# A nanobody against a colicin E3/pyocin S6 family cytotoxin

Let's begin with the starting design, a nanobody that meets its target through CDR1 and CDR3. The target is a colicin E3/pyocin S6 family cytotoxin from Pseudomonadota, possibly just one domain of it.

Target: MLANQRNRTLGLSKYIPAPKDLPGYPDAVSVKRKTPVQGGGMLRKRWKLKGGCICEWDSQHGEVEMYTKRGKHMGAFDPQTGAAIPGKGADPTRMIEP

Starting nanobody: QVQLQESGGGLVQAGGSLKLSCTASGLLSDFPALGWFRQIARKKREFVASITTDDDDTNYLDSVKGRFIISRDDAKNTLYLQMNSLKPEDTAVYYCAASLDLTLIARPERYDYWGQGTQVTVSS

The two are predicted to dock like this:
């Protein structure tokens, strides 16, 4: 049984490593990580965009989570194109440390 | 679910002026870039003007430079477009838009949030 198939059967998420660059956000610069990954003791890969918005890597879905410069969640976006992911819009209950 | 809403459109004679407003359900200052676009029927949306919210750096379509002024008022959470010396060719639906990124802000695909549009009609 392949590890990805077993993970889906057990309800475990696929792990997708953070890319080095974000082609959809060519101005993105890697910055100090701050947000804990749930259950892992590791911190999420983080970039800052020109203008101050913050991207964090979602290793479960292979997407960037976008936050304002104040840490307000703005949804999930495609790392290759920069396009908003349908159905994954802003969640006003989600905040990060900027 | 940030919502943008334009107002201030209408019918105006050539040479006249209009001032468009755009409000949002969230803080406009949270967006690095704000812009105005326009659309003539069956054509692509055209960049008109942009403003950056950290330093108010502005950019304009060449054909509107000197006639249109983009500005904003943080206390009122409002983006403006003052349109002077209007010409019949300025007739369009005008949209306000907001972007989370400063890259290529003259391109409409870089904007994630859009208003519903307001009609501006300039009669000769």
């Amino acid at each position: 049984m392949l590890a990805n198939q077993r993970n889906r059967t057990l309800g475990l998420s696929k792990y997708i490593p953070a890319p080095k660059d974000l082609p959809g956000y060519p101005d993105a610069v890697s910055v100090k990580r701050k947000t804990p990954v749930q259950g892992g003791g590791m911190l999420r890969k983080r970039w800052k965009l020109k203008g101050g918005c913050i991207c964090e890597w979602d290793s479960q879905h292979g997407e960037v989570e976008m936050y304002t410069k104040r840490g307000k969640h703005m949804g999930a976006f495609d790392p290759q194109t920069g396009a908003a992911i349908p159905g994954k819009g802003a969640d006003p209950t989600r905040m990060i440390e900027p | 679910q940030v919502q943008l809403q334009e107002s201030g459109g209408g019918l105006v004679q050539a040479g006249g002026s209009l001032k468009l407003s755009c409000t949002a359900s969230g803080l406009l200052s949270d967006f690095p870039a704000l812009g105005w676009f326009r659309q003539i029927a069956r054509k692509k949306r055209e960049f008109v003007a942009s403003i950056t919210t950290d330093d108010d750096d502005t950019n304009y379509l060449d054909s509107v430079k000197g006639r249109f002024i983009i500005s904003r008022d943080d206390a009122k959470n409002t983006l403006y477009l003052q349109m002077n010396s209007l010409k019949p060719e300025d007739t369009a639906v005008y949209y306000c838009a907001a972007s989370l990124d400063l890259t290529l802000i003259a391109r409409p695909e870089r904007y994630d949030y859009w208003g519903q549009g307001t009609q501006v009609t300039v009669s000769s």

Numbering runs sequentially along each chain, without an antibody scheme. Every structure and binding effect here is computed from modelled interfaces, and none is measured.

In CDR3, the binder's Leu100 rests on a hydrophobic patch formed by the target's strand residues Cys53, Met66, Met74 and Phe77. In CDR1, its Phe31 also leans on Met74, while its Asp30 makes salt bridges to the target's Arg70 and Lys72. Each candidate is compared with the best design so far, which we call the parent.

## 1. A106Y

Carrying A106Y, the binder is predicted to interact with the target more weakly than the parent does. Ala106, in CDR3, has no lasting target contact, and the tyrosine variant cannot be placed reliably. Contacts don't explain this loss, and we keep alanine.

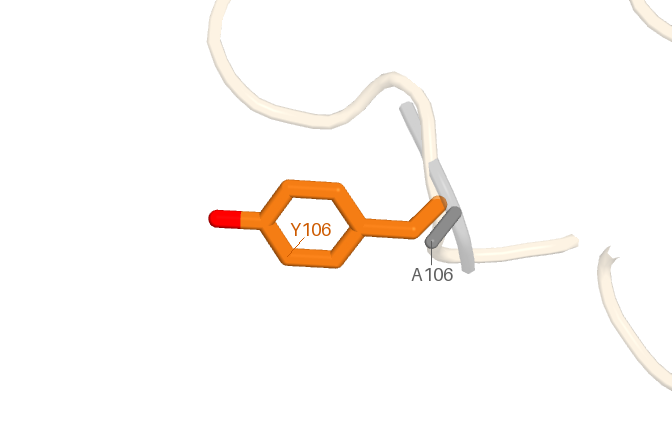
A106Y has no target residue near enough to draw; close-ups show the old side chain in gray, the new in orange and target residues in blue. Here and below, any dashes link polar atoms that lie close in one sampled model; the text counts only contacts that most of the models share.

## 2. L104G

The sequence containing L104G is predicted to bind about as tightly as the parent. Neither residue at this CDR3 position steadily touches the target. Nearby, the binder's Asp101 loses its contact with the target's Leu49 but also escapes the like charge of Asp27, and those effects may cancel. The parent stays.

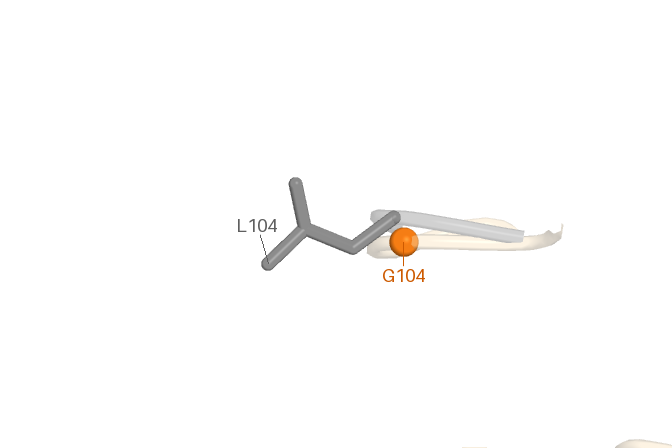
L104G, with no target residue close enough to show.

## 3. D112F

Following D112F, the binder is expected to hold the target about as tightly as before. Asp112, in CDR3, lies against the target's Phe77; phenylalanine keeps that contact and reaches Ala83 too. An aromatic partner for Phe77 sounds attractive, but it brings no clear gain and is not kept.

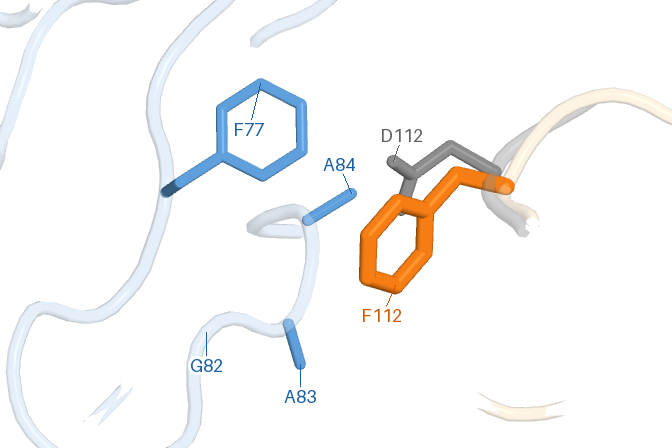
D112F beside the target's Phe77, Gly82, Ala83 and Ala84.

## 4. F31M

Engineered into the parent, F31M greatly loosens predicted binding. Phe31, in CDR1, rests on the target's Met74, and with methionine no dependable arrangement of the complex emerges. A flat, rigid ring probably covers Met74 in a way that a flexible chain cannot. We retain phenylalanine.

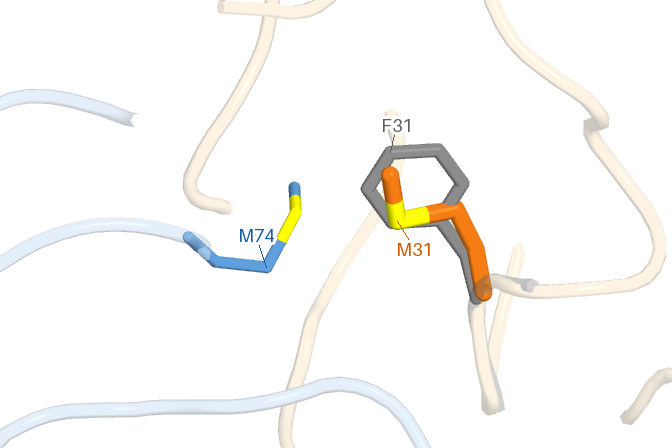
F31M laid onto the parent's pose, beside the target's Met74.

## 5. L102H+R110N+D112P

Carrying L102H+R110N+D112P, the binder forms a weaker predicted interaction. All three mutations are in CDR3. In the parent, Leu102 touches the target's Lys50 and Gly51, Arg110 hydrogen-bonds to the backbone of Gly24, and Asp112 meets Phe77. The candidate's placement is uncertain. Asparagine may be too short, or proline may bend the loop, but we can't separate the causes. We discard the set.

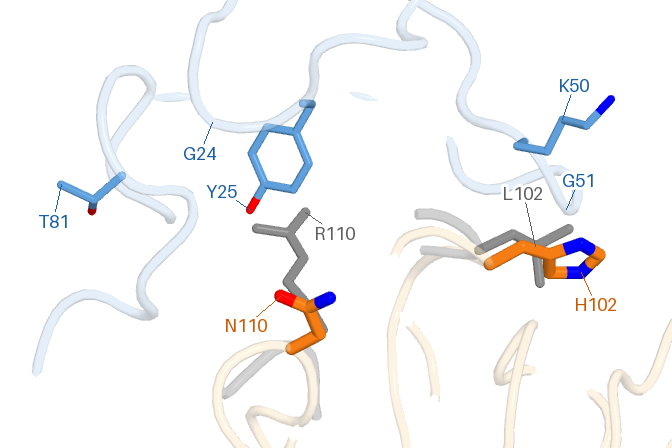
L102H and R110N with the target's Gly24, Tyr25, Lys50, Gly51 and Thr81.

## 6. D30V+P32A+D112A

The sequence containing D30V+P32A+D112A binds far more loosely in the prediction, with no convincing placement. In the parent's CDR1, Asp30 touches the target's Thr68 and pairs with Arg70 and Lys72, while Pro32 lies on Gly51 and Cys53; in CDR3, Asp112 meets Phe77. Valine cannot make salt bridges, so it is a suspect, though not an isolated one. The parent stands.

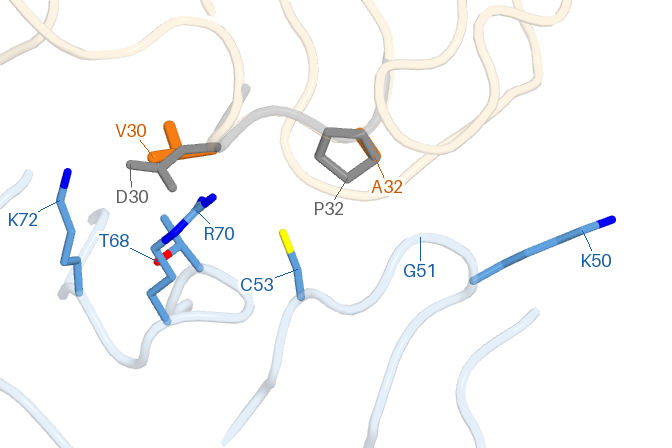
D30V and P32A laid onto the parent's pose, near the target's Gly51, Cys53, Thr68, Arg70 and Lys72.

## 7. S29D+D30N+D112E

Following S29D+D30N+D112E, the binder is expected to bind much less tightly, and its position is unresolved. The parent's Ser29, in CDR1, only grazes the target's Lys69 and Arg70. This candidate shifts the negative charge there from position 30, and also lengthens the CDR3 acid facing Phe77. The target's Arg70 and Lys72 may need the charge exactly at 30, although again several things change together. We keep none of them.

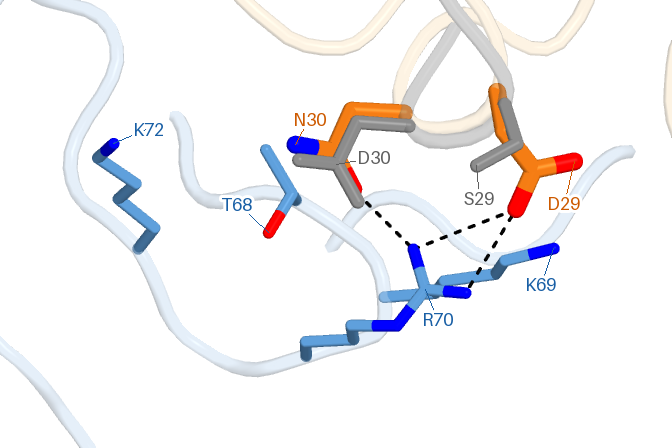
S29D and D30N beside the target's Thr68, Lys69, Arg70 and Lys72.

## 8. T53I

Engineered into the parent, T53I sharply weakens computed binding. Thr53, in CDR2, makes no persistent contact, and the isoleucine variant has no trustworthy docking, so contacts tell us little. The target's Lys69 is nearby and might prefer a small hydroxyl-bearing neighbour to a larger hydrocarbon. Threonine stays.

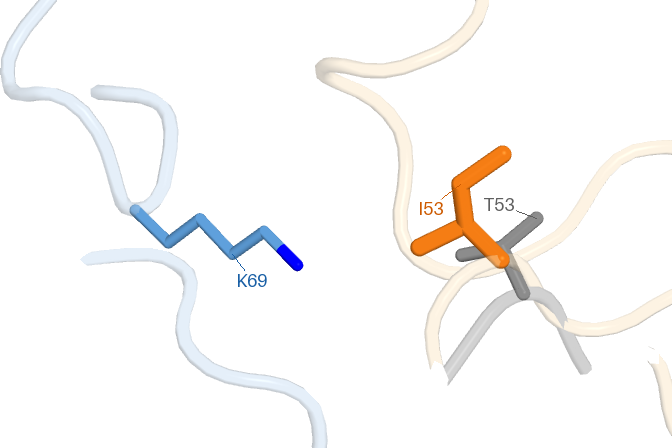
T53I near the target's Lys69.

## 9. L100I

Carrying L100I, the binder makes a weaker modelled interaction than the parent. Leu100 is the CDR3 residue seated on the target's Cys53, Met66, Met74 and Phe77, and the isoleucine variant cannot be positioned with confidence. Isoleucine is similarly greasy but branches closer to the backbone, which suggests that shape matters here. We keep leucine.

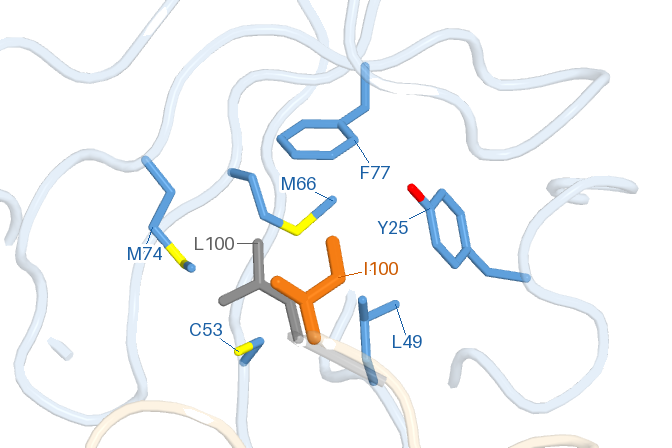
L100I among the target's Tyr25, Leu49, Cys53, Met66, Met74 and Phe77.

## 10. L100P

The sequence containing L100P is predicted to bind far more loosely. Again we get no reliable complex. Proline probably cannot reach into the target's hydrophobic patch as leucine does, and it also constrains the CDR3 backbone. The parent is unchanged.

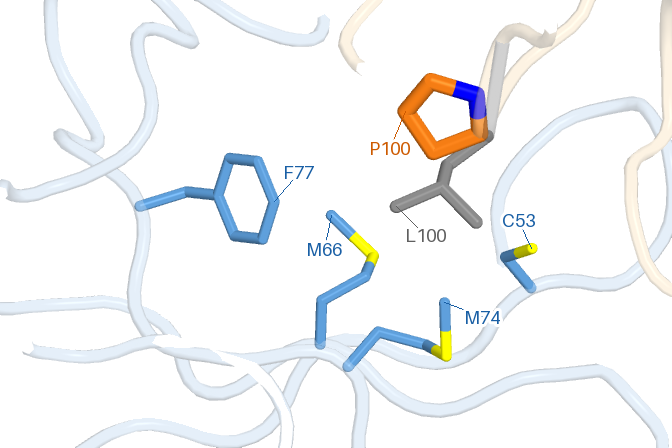
L100P laid onto the parent's pose, with the target's Cys53, Met66, Met74 and Phe77.

## 11. P32A+D56G+D112K

Following P32A+D56G+D112K, the binder is expected to bind more tightly. In CDR1, Ala32 keeps proline's contact with the target's Gly51 but gives up Cys53. Position 56, in CDR2, has no steady contact before or after. In CDR3, Lys112 still meets Phe77, and adds a contact with Tyr25 and a hydrogen bond to the Gly82 backbone.

Lysine can lay its hydrocarbon stem along a ring while its amino tip reaches a carbonyl. That is a plausible benefit, but the credit belongs to the set. All three mutations enter the new parent.

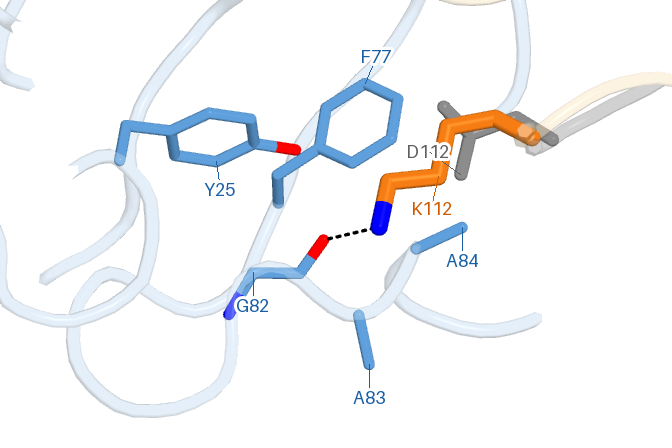
D112K with the target's Tyr25, Phe77, Gly82, Ala83 and Ala84.

## 12. L100I

Engineered into this new parent, L100I loosens predicted binding. Here Leu100 touches the target's Cys53, Met66 and Phe77, and isoleucine adds Tyr25 and Met74. Notice that touching more of the target need not mean fitting it better. Leucine's branching still seems preferable, and we retain it.

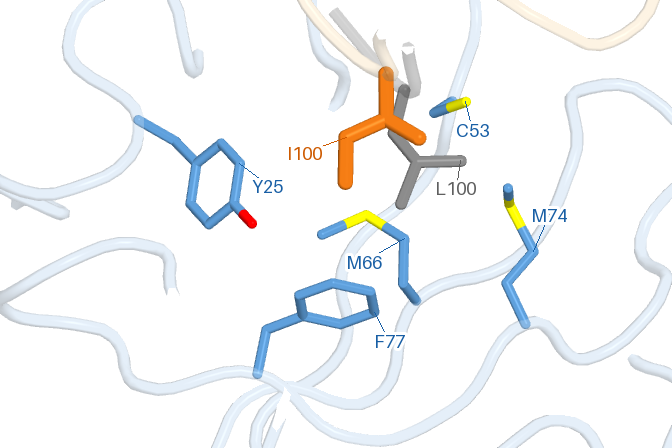
L100I against the target's Tyr25, Cys53, Met66, Met74 and Phe77.

## 13. D57S

Carrying D57S, the binder forms a stronger predicted interaction. Neither aspartate nor serine at this CDR2 position holds a target contact, so contacts don't explain the gain. An indirect effect on loop shape or charge is possible. Ser57 joins the parent.

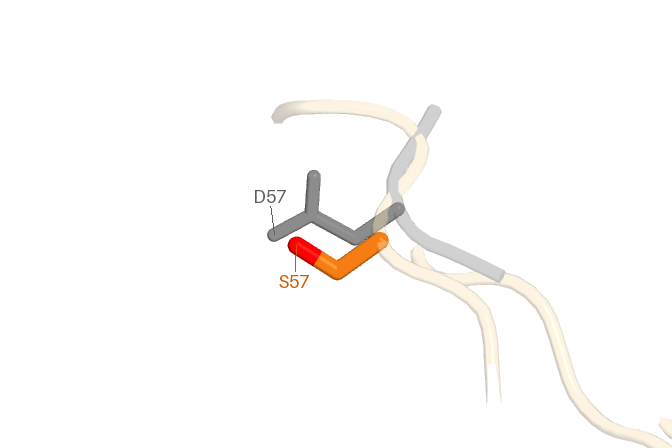
D57S, with no target residue within drawing distance.

## 14. T53S+T103G+K112N

The sequence containing T53S+T103G+K112N binds much more loosely in the model. In CDR2, position 53 loses its faint touch on the target's Lys69. In CDR3, glycine forfeits Thr103's contact with Pro26 and hydrogen bond to Asp27, while Asn112 keeps Phe77 but loses the bond to Gly82.

Elsewhere, the binder's Ser29 loses a hydrogen bond to Arg70, though its Leu100 gains Met74 and its Arg110 bonds to the Thr81 backbone. The losses apparently outweigh the gains, with no single mutation to blame. We drop the set.

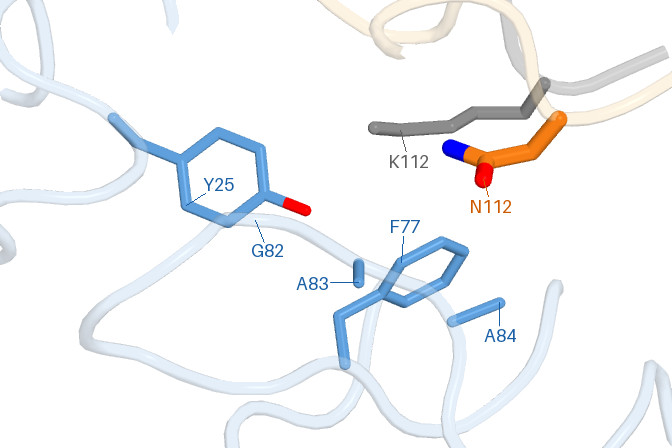
K112N near the target's Tyr25, Phe77, Gly82, Ala83 and Ala84.

## 15. L104G

Following L104G, the binder is expected to bind about as tightly as the current parent. Once more, neither residue makes a lasting target contact, so this CDR3 side chain appears to contribute little. Leucine stays.

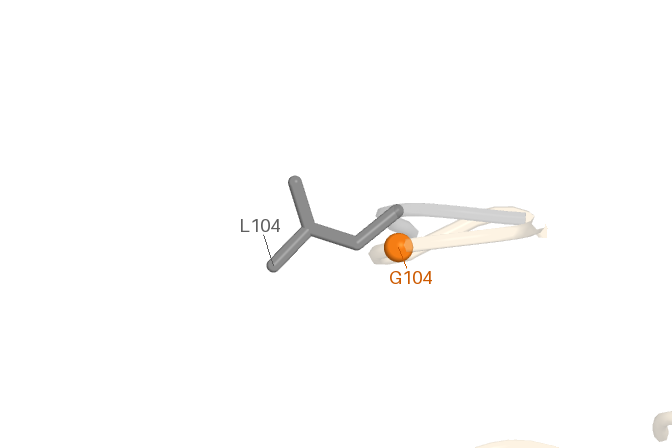
L104G, with no target residue near enough to appear.

## 16. L102A

Engineered into the parent, L102A tightens predicted binding. Leu102, in CDR3, lies on the target's Lys50 and Gly51. Alanine gives up Gly51 but stays against Lys50 and forms a backbone-to-backbone hydrogen bond with it. The smaller side chain probably lets the main chains approach.

Meanwhile, the binder's Thr53 gains a hydrogen bond to Lys69, its Leu100 touches Met74, and its Thr103 shifts its packing from Pro26 to Asp27. We carry Ala102 forward.

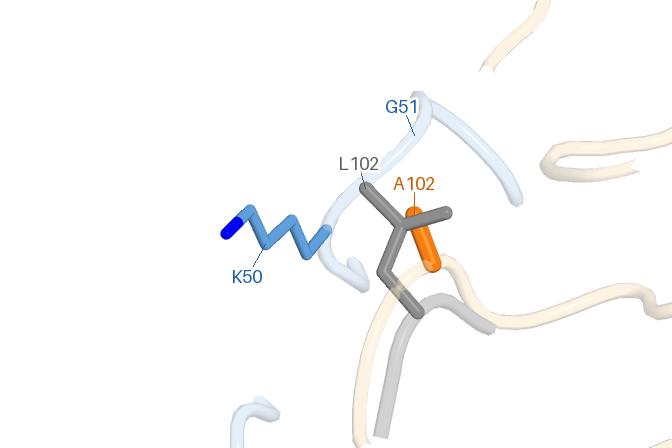
L102A beside the target's Lys50 and Gly51.

## 17. A32L

Carrying A32L, the binder makes a far weaker computed interaction. Ala32, in CDR1, sits against the target's Gly51, and the leucine variant finds no credible placement. Since glycine has no side chain, the binder is up against the target's backbone here, probably with little room for bulk. We keep alanine.

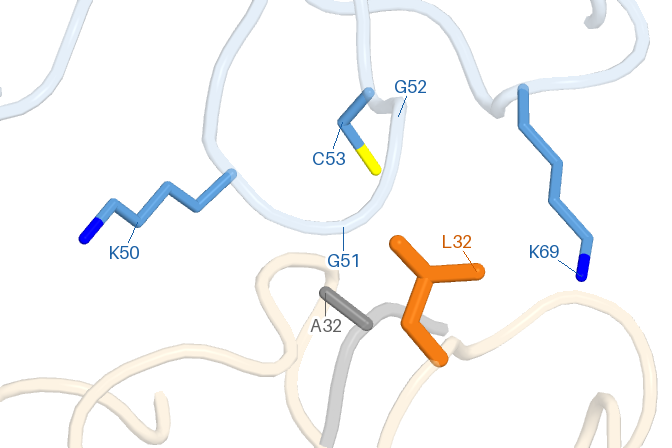
A32L with the target's Lys50, Gly51, Gly52, Cys53 and Lys69.

## 18. L100Y

The sequence containing L100Y is predicted to bind far more loosely. Tyrosine keeps this CDR3 position on the target's Cys53, Met66 and Phe77 but loses Met74. A broad ring with a polar tip seems ill suited to the patch that leucine fits. Leucine remains.

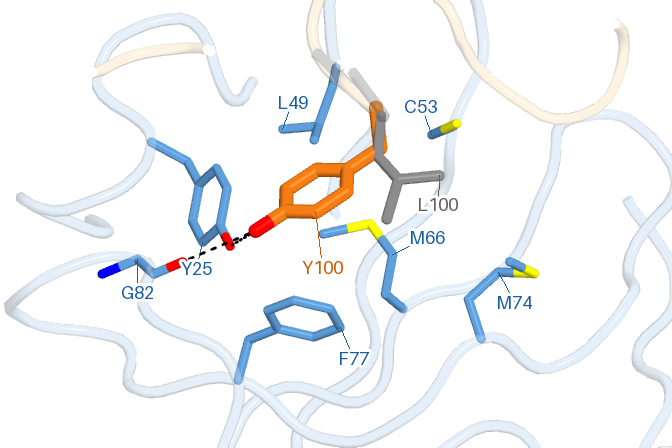
L100Y among the target's Tyr25, Leu49, Cys53, Met66, Met74, Phe77 and Gly82.

## 19. A32P

Following A32P, the binder is expected to bind less tightly. Restoring the original CDR1 proline keeps the target's Gly51 in contact and regains Cys53. The binder's Thr53, however, loses its hydrogen bond to Lys69, and its Asp101 presses on the like-charged Asp27. Proline may subtly alter how the binder sits. This isolates a preference for Ala32, at least in the current parent, and we keep it.

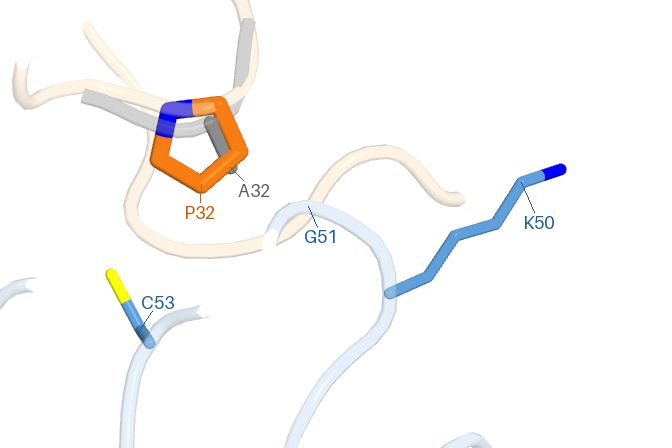
A32P beside the target's Lys50, Gly51 and Cys53.

## The design we arrive at

The best design is candidate 16, carrying P32A+D56G+D57S+L102A+D112K. Its predicted binding is far better than that of the start, although the modelled interface is only moderately certain.

Final nanobody: QVQLQESGGGLVQAGGSLKLSCTASGLLSDFAALGWFRQIARKKREFVASITTDDGSTNYLDSVKGRFIISRDDAKNTLYLQMNSLKPEDTAVYYCAASLDATLIARPERYKYWGQGTQVTVSS

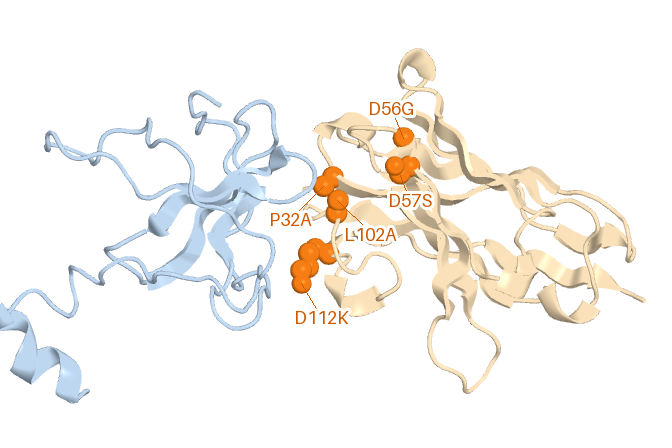
The whole final complex, with the target in pale blue, the binder in pale orange and side chains that differ from the start as orange spheres.

## What this target wants

At the hydrophobic centre, the predictions favor leucine at binder position 100, on the target's Cys53, Met66, Met74 and Phe77, and a phenylalanine ring at 31, on Met74. The binder's Tyr113 also rests on Met74 but is never varied.

Where the binder meets the target's Lys50 and Gly51, they favor small side chains, with alanine at both 32 and 102. Along the target's basic loop, they favor Thr53 for its hydrogen bond to Lys69, and the best design retains Asp30 opposite Arg70 and Lys72, with Ser29 bonding to the same loop.

Long, basic side chains seem to suit the rim, where the binder's Arg110 and Lys112 reach the backbones of the target's Gly24 and Gly82. The evidence for those residues, and for Ser29, Asp30, Gly56 and Thr103, comes only from combined mutations. Ser57 is favored on its own, without any direct contact, and position 104 tolerates glycine.

Finally, the predictions argue against isoleucine, proline or tyrosine at 100, methionine at 31, leucine or proline at 32, isoleucine at 53 and tyrosine at 106. Across this surface, they favor a side chain that fits over one that simply touches more.